# Holding on to the Prp protease: a nanobody interface, residue by residue

The surface in question is mostly the face of a β-sheet: a greasy, aromatic centre with charged residues along one side and histidines toward the other. It belongs to the ribosomal processing cysteine protease Prp from Bacillota, and the binder covering it is a nanobody. Every structure and every outcome described here is computed, and none has been measured in a laboratory.

Target sequence, Prp: MIDIKVERRRKEFVITITGHAQYAEPGKDIVCSAISALFENLIQSIEELTGACIYHDQTEGWHQIYGNHAEDDAILLVESFRLGCMSIASAYPDHVQCAYMKKG

Starting nanobody sequence: QVQLQESGGGLVQAGGSLRLSCAASGHTDDIAIVGWFRQAPGKEREFVGAIILIIEKISYADSVKDRFTISRDNAKNTVYLEMNNLKPEDTAVYYCAAEDQPYNDLGSASIYSYWGQGTQVTVSS

The two are predicted to dock like this:
Amino acid sequence: MIDIKVERRRKEFVITITGHAQYAEPGKDIVCSAISALFENLIQSIEELTGACIYHDQTEGWHQIYGNHAEDDAILLVESFRLGCMSIASAYPDHVQCAYMKKG
Amino acid sequence: QVQLQESGGGLVQAGGSLRLSCAASGHTDDIAIVGWFRQAPGKEREFVGAIILIIEKISYADSVKDRFTISRDNAKNTVYLEMNNLKPEDTAVYYCAAEDQPYNDLGSASIYSYWGQGTQVTVSS
Repeated sequence: MIDIKVERRRKEFVITITGHAQYAEPGKDIVCSAISALFENLIQSIEELTGACIYHDQTEGWHQIYGNHAEDDAILLVESFRLGCMSIASAYPDHVQCAYMKKG
Repeated sequence: QVQLQESGGGLVQAGGSLRLSCAASGHTDDIAIVGWFRQAPGKEREFVGAIILIIEKISYADSVKDRFTISRDNAKNTVYLEMNNLKPEDTAVYYCAAEDQPYNDLGSASIYSYWGQGTQVTVSS
């Protein structure tokens, strides 16, 4: 199962993705591919389209973004990512779950 | 405006331990990363380790990995460098540094906007 956690506080955000969908074999798992595409698009979009500063890390079964100085444009992209992840989780509830936490 | 103050340096025998503290004051709410650097006489300043505070991601230089530990106080205004199994080659002035923006390359001194004055660590054989 993929576990997606989106945490927000004011102008900061942390996104953590752990695990594997286990929907199909590695290389043929469309659920893993969909989440990976959303994640990569989010990184590229924040870096190219906004002034927010991010740290990102990717290792097997662990992906994380930390950003701060996030204005409305970066926050909108984070919300867009969350909505996409929620849509995939709704379609594949045995393989993906997504949680959102807003602090302050 | 962030002010950093190192403490805990001194003279220690090889194989011994020291714990350095980096206390931050001023507008500390936005500090994203704290790094430790050191400079031996006649050498360039080198990276020791760093922490991204909110996610607690810690990185170390290979030369100190498994001997040094970075941690932070629950109050989040103090970062520690615990140095164990010290060697004479660890002798240097140790500096803490801070930056309010996250970066992937934590080991570059040029990314840090705020620096302490340094504390001397001397390891005798």

Numbering runs sequentially along each chain, so the nanobody numbers are not those of a standard antibody scheme.

On the target, the strands supply Glu7, Arg9, Glu12, Val14, the run from Cys53 to Asp57, Gln64, and the run from Tyr66 to Asn68, while the loops add Gly51 and His69. In the starting design, Ala32 of CDR1 packs against Tyr66. CDR2 lays Ile52, Ile54 and Ile55 over the target's Tyr55 and Tyr66, with Ile55 also reaching Val14 and Gln64, and binder Lys57 forms a salt bridge with target Asp57. CDR3 covers the rest with Asp100, Gln101, Pro102 and Asn104. This design is the first lead.

## CDR3 from His56 to His69

The first mutant is N104I. Asn104 of the binder packs on target Tyr55, and its side chain hydrogen-bonds to the backbone of target His56. The mutant is inferior to the current lead by the score, so Asn104 stays. The model gives no dependable placement for Ile104. A likely reason is that isoleucine fills space but cannot replace the side-chain hydrogen bond.

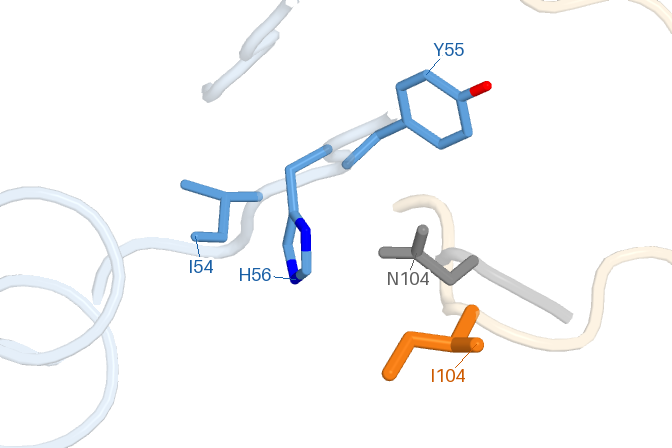
Close-up of N104I near target residues Ile54, Tyr55 and His56, with the old side chain in gray, the new one in orange and the target's residues in blue. Each close-up shows one of several predicted models, with close polar atoms joined by dashes; the discussion ignores those that don't recur across predictions.

Next comes D100G. Asp100 packs on target His69, and its backbone hydrogen-bonds to target Asn68. The mutation is predicted to be neutral, and the lead is kept as it is. Gly100 keeps the backbone hydrogen bond but loses the packing on His69. This suggests that the aspartate side chain contributes little here.

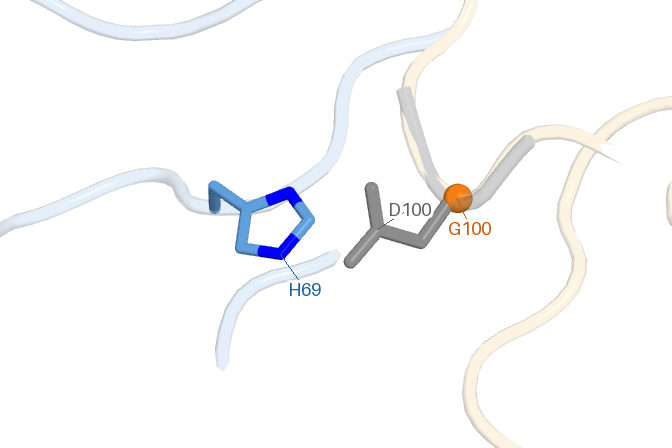
Close-up of D100G beside target His69.

The neighboring mutant is Q101L, which replaces a glutamine packed on target Cys53 and His69. Its predicted affinity is lower than the lead's, and Gln101 is retained. No reliable pose emerges for Leu101. Leucine is close to glutamine in size, so the loss of polarity next to His69 is the more likely problem.

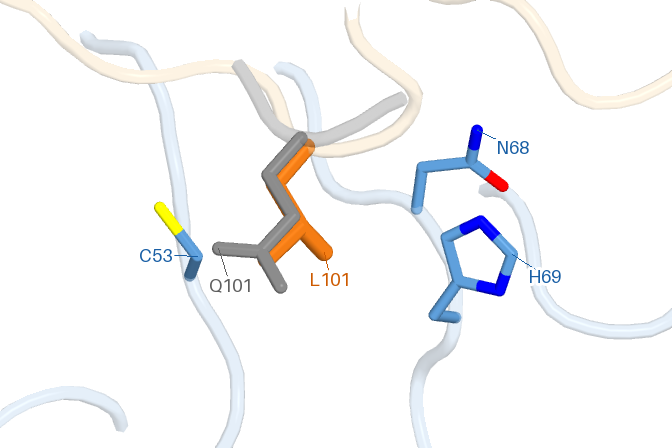
Close-up of Q101L with target residues Cys53, Asn68 and His69.

## CDR2 over Tyr66, and the centre of CDR3

In I54D, the mutation falls on a CDR2 isoleucine that packs on target Tyr66. The calculation disfavors it against the lead, so Ile54 remains. Asp54 has no trustworthy modelled contacts. Aspartate is short and charged, which probably makes it a poor substitute for a greasy side chain lying on an aromatic ring.

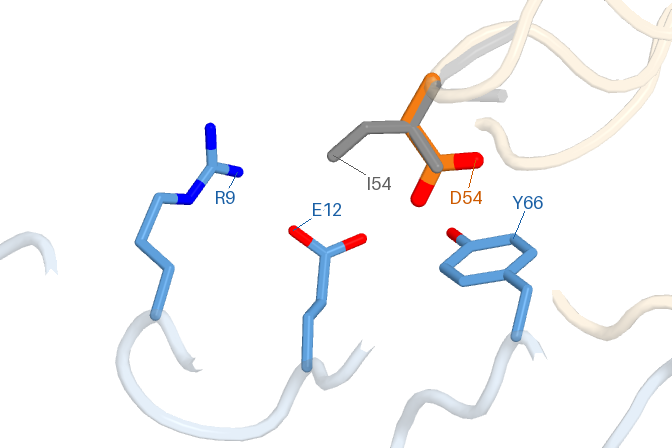
Close-up of I54D with target residues Arg9, Glu12 and Tyr66.

P102A moves to the middle of CDR3, where Pro102 packs on target Cys53, Ile54, Tyr66 and Asn68. The mutation is predicted to be deleterious, and Pro102 stays in the lead. The model cannot place Ala102 with any certainty. Alanine is smaller, so it probably fills less of the space between these four residues.

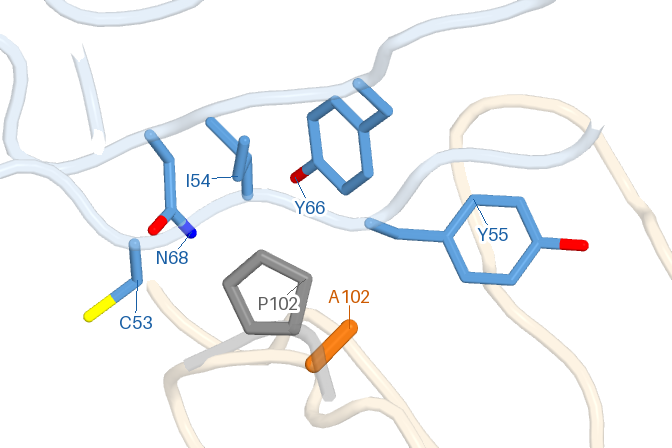
Close-up of P102A among target residues Cys53, Ile54, Tyr55, Tyr66 and Asn68.

The double mutant I54E/Y103W returns to the isoleucine on Tyr66 and also changes Tyr103, which only grazes target Tyr55. Predicted affinity decreases relative to the lead, and neither mutation is kept. Neither new side chain has a dependable pose. An acidic group over Tyr66 may again be a poor match, but the pair doesn't show how much each change matters.

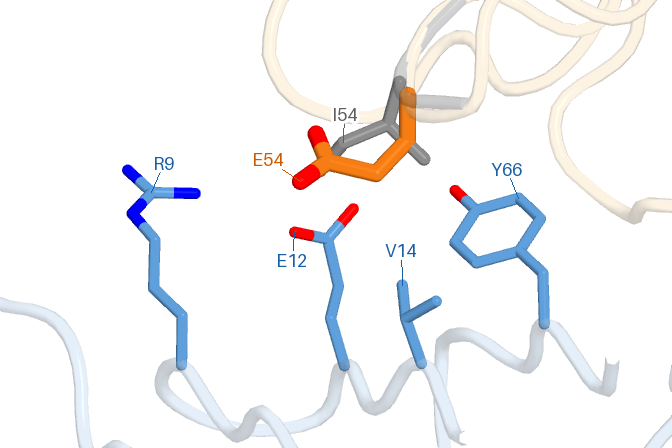
Close-up of I54E with target residues Arg9, Glu12, Val14 and Tyr66.

I52L/I54L changes two CDR2 isoleucines to leucine. Ile52 packs on target Tyr55 and Tyr66, and Ile54 on Tyr66. By the score this mutant is inferior, and both isoleucines stay in the lead. There are no reliable contacts for either leucine. Size and greasiness hardly change, so the shape of the side chain may matter, though the two mutations cannot be separated.

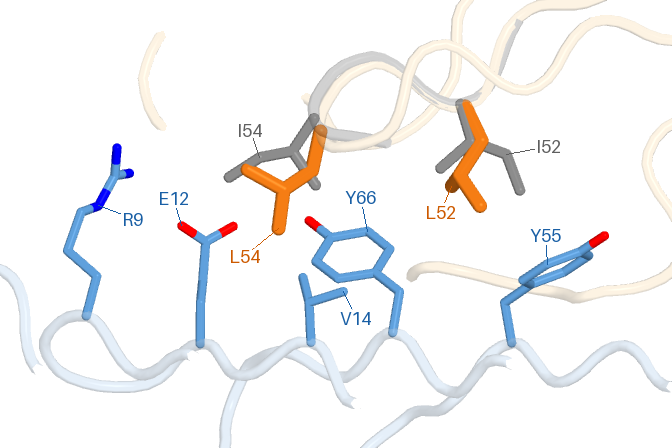
Close-up of I54L and I52L with target residues Arg9, Glu12, Val14, Tyr55 and Tyr66.

## CDR3 against the strand from Cys53 to His56

N104F revisits the asparagine that packs on target Tyr55 and hydrogen-bonds to the backbone of His56. The calculation disfavors the change, and the lead keeps Asn104. Phe104 is not placed reliably. Phenylalanine could in principle stack on a tyrosine, but like isoleucine it has no way to replace the side-chain hydrogen bond.

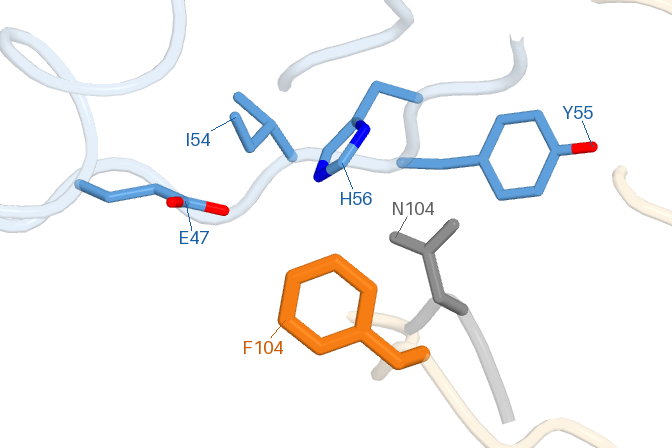
Close-up of N104F with target residues Glu47, Ile54, Tyr55 and His56.

With P102N, the central proline on target Cys53, Ile54, Tyr66 and Asn68 becomes a polar residue. Predicted affinity is lower than for the lead, which holds on to Pro102. Asn102 has no settled pose. A polar amide is probably a weak partner for a site lined by target Ile54 and Tyr66.

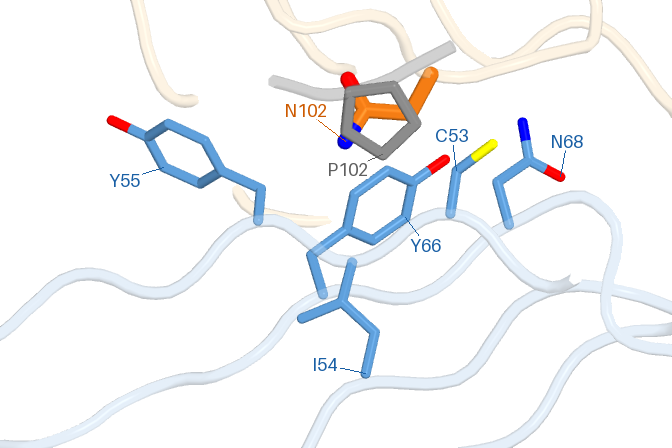
Close-up of P102N among target residues Cys53, Ile54, Tyr55, Tyr66 and Asn68.

I55K/P102S touches both loops. Binder Ile55 packs on target Val14, Tyr55, Gln64 and Tyr66, while Pro102 sits in its usual central place. The combination is predicted to be deleterious, and the lead is unchanged. The model offers no firm contacts for Lys55 or Ser102. Both mutations put polarity where the binder had greasy packing, and either or both could be responsible.

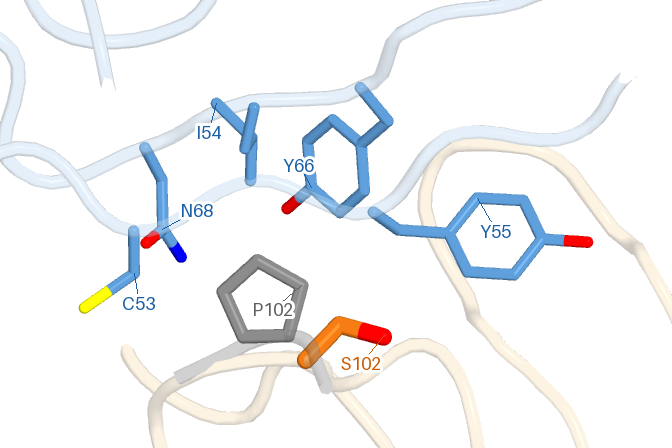
Close-up of P102S among target residues Cys53, Ile54, Tyr55, Tyr66 and Asn68.

P102M/N104E changes the same proline together with the asparagine that bonds to the backbone of target His56. The score puts this mutant below the lead, so neither mutation is carried forward. Both new side chains lack a dependable placement. Methionine is longer and more flexible than proline, and glutamate adds a negative charge, but the result cannot be assigned to one of them.

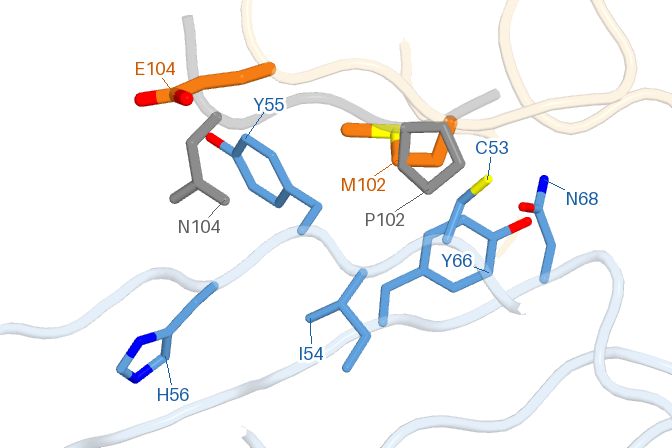
Close-up of P102M and N104E with target residues Cys53, Ile54, Tyr55, His56, Tyr66 and Asn68.

## Between Tyr55 and Tyr66

I52Y enlarges the CDR2 isoleucine that packs on target Tyr55 and Tyr66. It is disfavored by the calculation, and Ile52 stays. No reliable contacts are modelled for Tyr52. The aromatic ring may simply be too large for a space that isoleucine already fills.

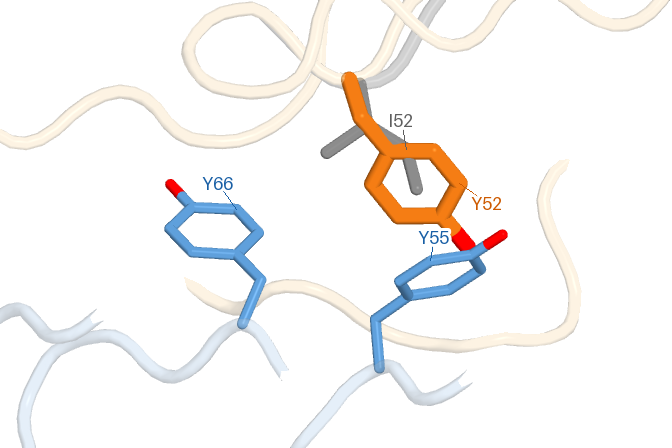
Close-up of I52Y with target residues Tyr55 and Tyr66.

P102V replaces the proline on target Cys53, Ile54, Tyr66 and Asn68 with another compact, greasy residue. Predicted affinity increases, and the mutant becomes the current lead. Val102 packs on target Ile54, Tyr55, Tyr66, Gly67 and Asn68, and its backbone hydrogen-bonds to Asn68. Asn104 also gains a backbone-to-backbone hydrogen bond with target Ile54. Valine probably does well because it stays small and greasy while the loop gains these backbone bonds.

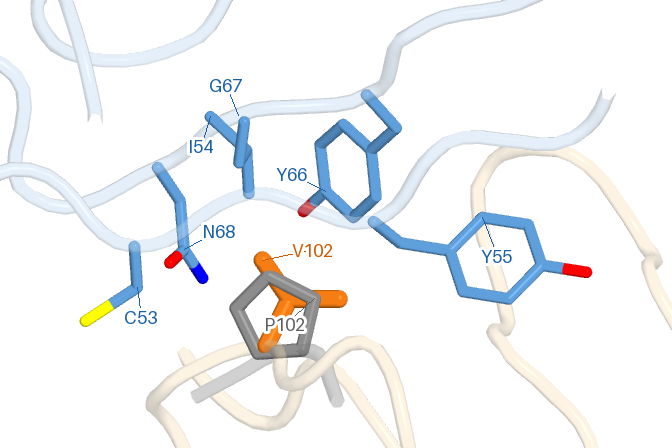
Close-up of P102V among target residues Cys53, Ile54, Tyr55, Tyr66, Gly67 and Asn68.

I52D/I54P, built on the Val102 lead, alters two isoleucines: Ile52 on target Tyr55 and Tyr66, and Ile54 on Tyr66. The mutant is far inferior by the score, and the lead stands. Neither Asp52 nor Pro54 is placed with any certainty. A charge facing two tyrosines is a plausible cause, but the proline may share the blame.

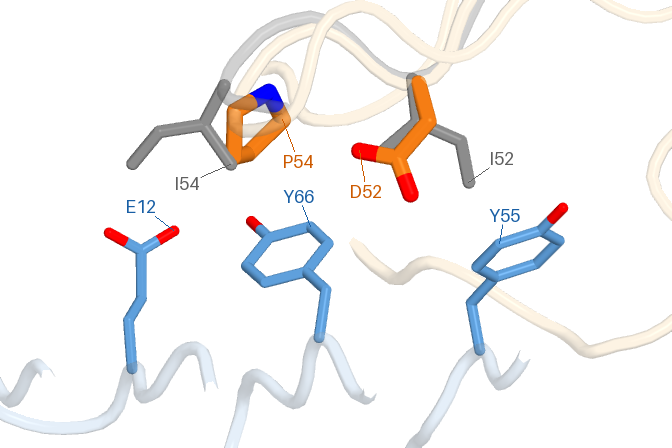
Close-up of I54P and I52D with target residues Glu12, Tyr55 and Tyr66.

I52P/D100F pairs the same Ile52 with Asp100, whose backbone now hydrogen-bonds to both Asn68 and His69 of the target. Predicted affinity is far lower than the lead's, and both original residues stay. The new side chains have no dependable contacts. Proline is rigid and phenylalanine bulky, and the data do not show which one does the damage.

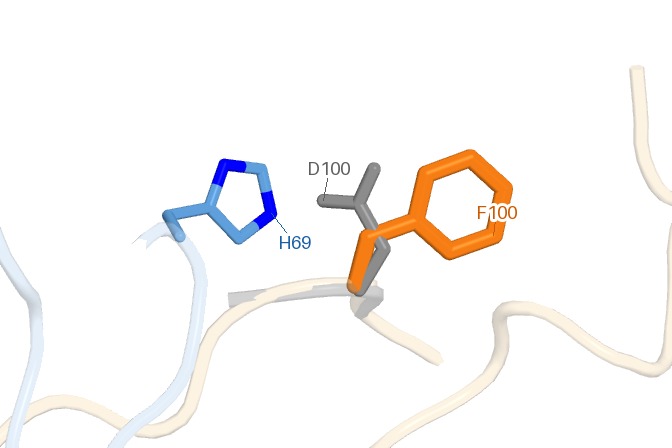
Close-up of D100F beside target His69.

V102M tests the new valine, which packs on target Ile54, Tyr55, Tyr66, Gly67 and Asn68 and bonds to Asn68 through its backbone. The mutation is predicted to be strongly deleterious, and Val102 is kept. Met102 has no reliable pose. Methionine is also greasy, so its extra length and flexibility are the likelier fault.

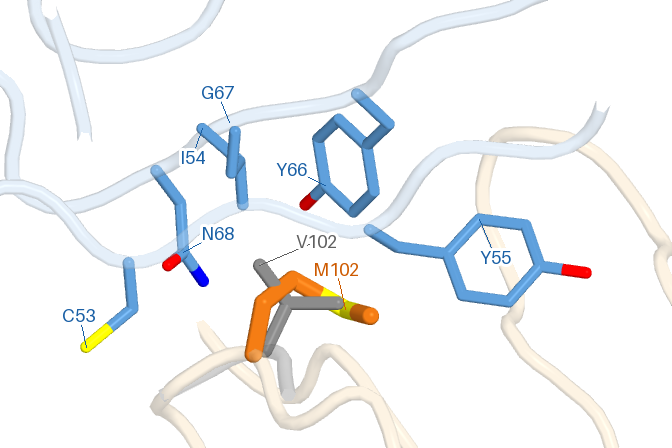
Close-up of V102M among target residues Cys53, Ile54, Tyr55, Tyr66, Gly67 and Asn68.

## The His69 corner and the charged edge

Q101R lengthens the side chain that packs on target Cys53 and His69 and gives it a positive charge. The calculation strongly favors this mutant, which becomes the current lead. Arg101 keeps both packing contacts and adds a hydrogen bond to His69. Elsewhere, Asn104 gains a hydrogen bond to the His56 side chain but loses its backbone bond with target Ile54, and Val102 no longer packs on Gly67. The gain probably comes from a longer polar arm that still packs as glutamine did.

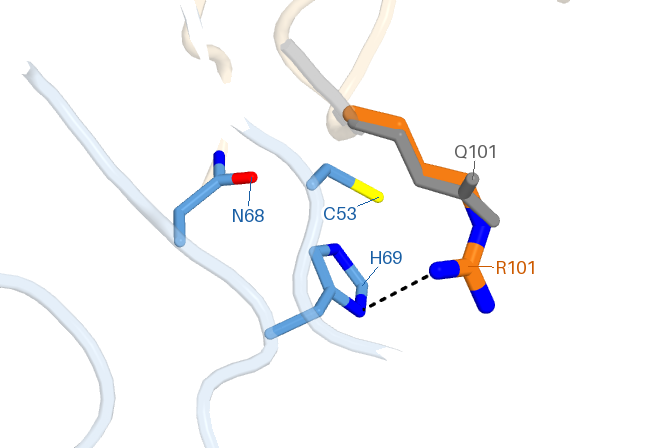
Close-up of Q101R with target residues Cys53, Asn68 and His69.

I54R/Y103Q combines the CDR2 isoleucine on target Tyr66 with Tyr103, which grazes target Ile54 and Tyr55. This mutant is superior to the lead by the score and takes its place. Arg54 forms a salt bridge with target Glu7 and packs on Val14 and Tyr66, though it also sits close to the like-charged Arg9. Gln103 only grazes the same two residues as before, and Asn104 loses its hydrogen bond to the His56 side chain. The new salt bridge is the likeliest source of the gain, but Y103Q was never tested alone.

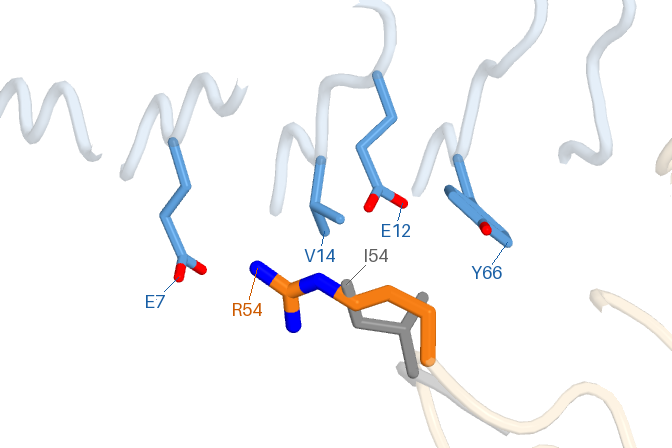
Close-up of I54R with target residues Glu7, Glu12, Val14 and Tyr66.

That last mutant is the overall best, predicted to bind far better than the starting design. It carries I54R/Q101R/P102V/Y103Q.

Final nanobody sequence: QVQLQESGGGLVQAGGSLRLSCAASGHTDDIAIVGWFRQAPGKEREFVGAIILRIEKISYADSVKDRFTISRDNAKNTVYLEMNNLKPEDTAVYYCAAEDRVQNDLGSASIYSYWGQGTQVTVSS

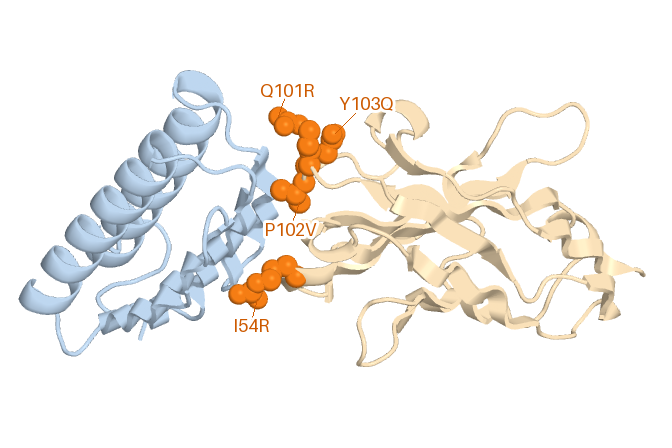
The whole final complex, with the target in pale blue, the binder in pale orange and the side chains that differ from the start as orange spheres.

## What this target wants from a binder

The predictions favor a greasy core with polar or charged arms around it. Over target Tyr55 and Tyr66, position 52 is best left as isoleucine. Tyrosine is worse on its own, and leucine, aspartate and proline all appear in losing pairs. Position 55 also seems to want a greasy residue, although lysine was tried there only alongside another change.

Position 102 needs something compact and greasy. Valine outranks proline, while alanine, asparagine and the longer methionine all fall short. Position 104 wants asparagine, whose side chain reaches the backbone of target His56. Isoleucine and phenylalanine both lose there.

At position 101, a polar side chain able to pack on Cys53 and His69 is preferred: arginine is best, glutamine acceptable and leucine worse. The hydrogen bond to His69 is absent from the final contacts, so it may not explain the whole gain. Position 100 works mainly through its backbone, since glycine is tolerated.

At position 54, arginine can pack on Tyr66 and still reach Glu7, whereas aspartate is disfavored, and so is glutamate in its pair. Lys57, never varied, keeps its salt bridge with target Asp57. Overall, the predictions advise against acidic groups over the tyrosines, and against side chains at position 102 that are too small, too polar or too long.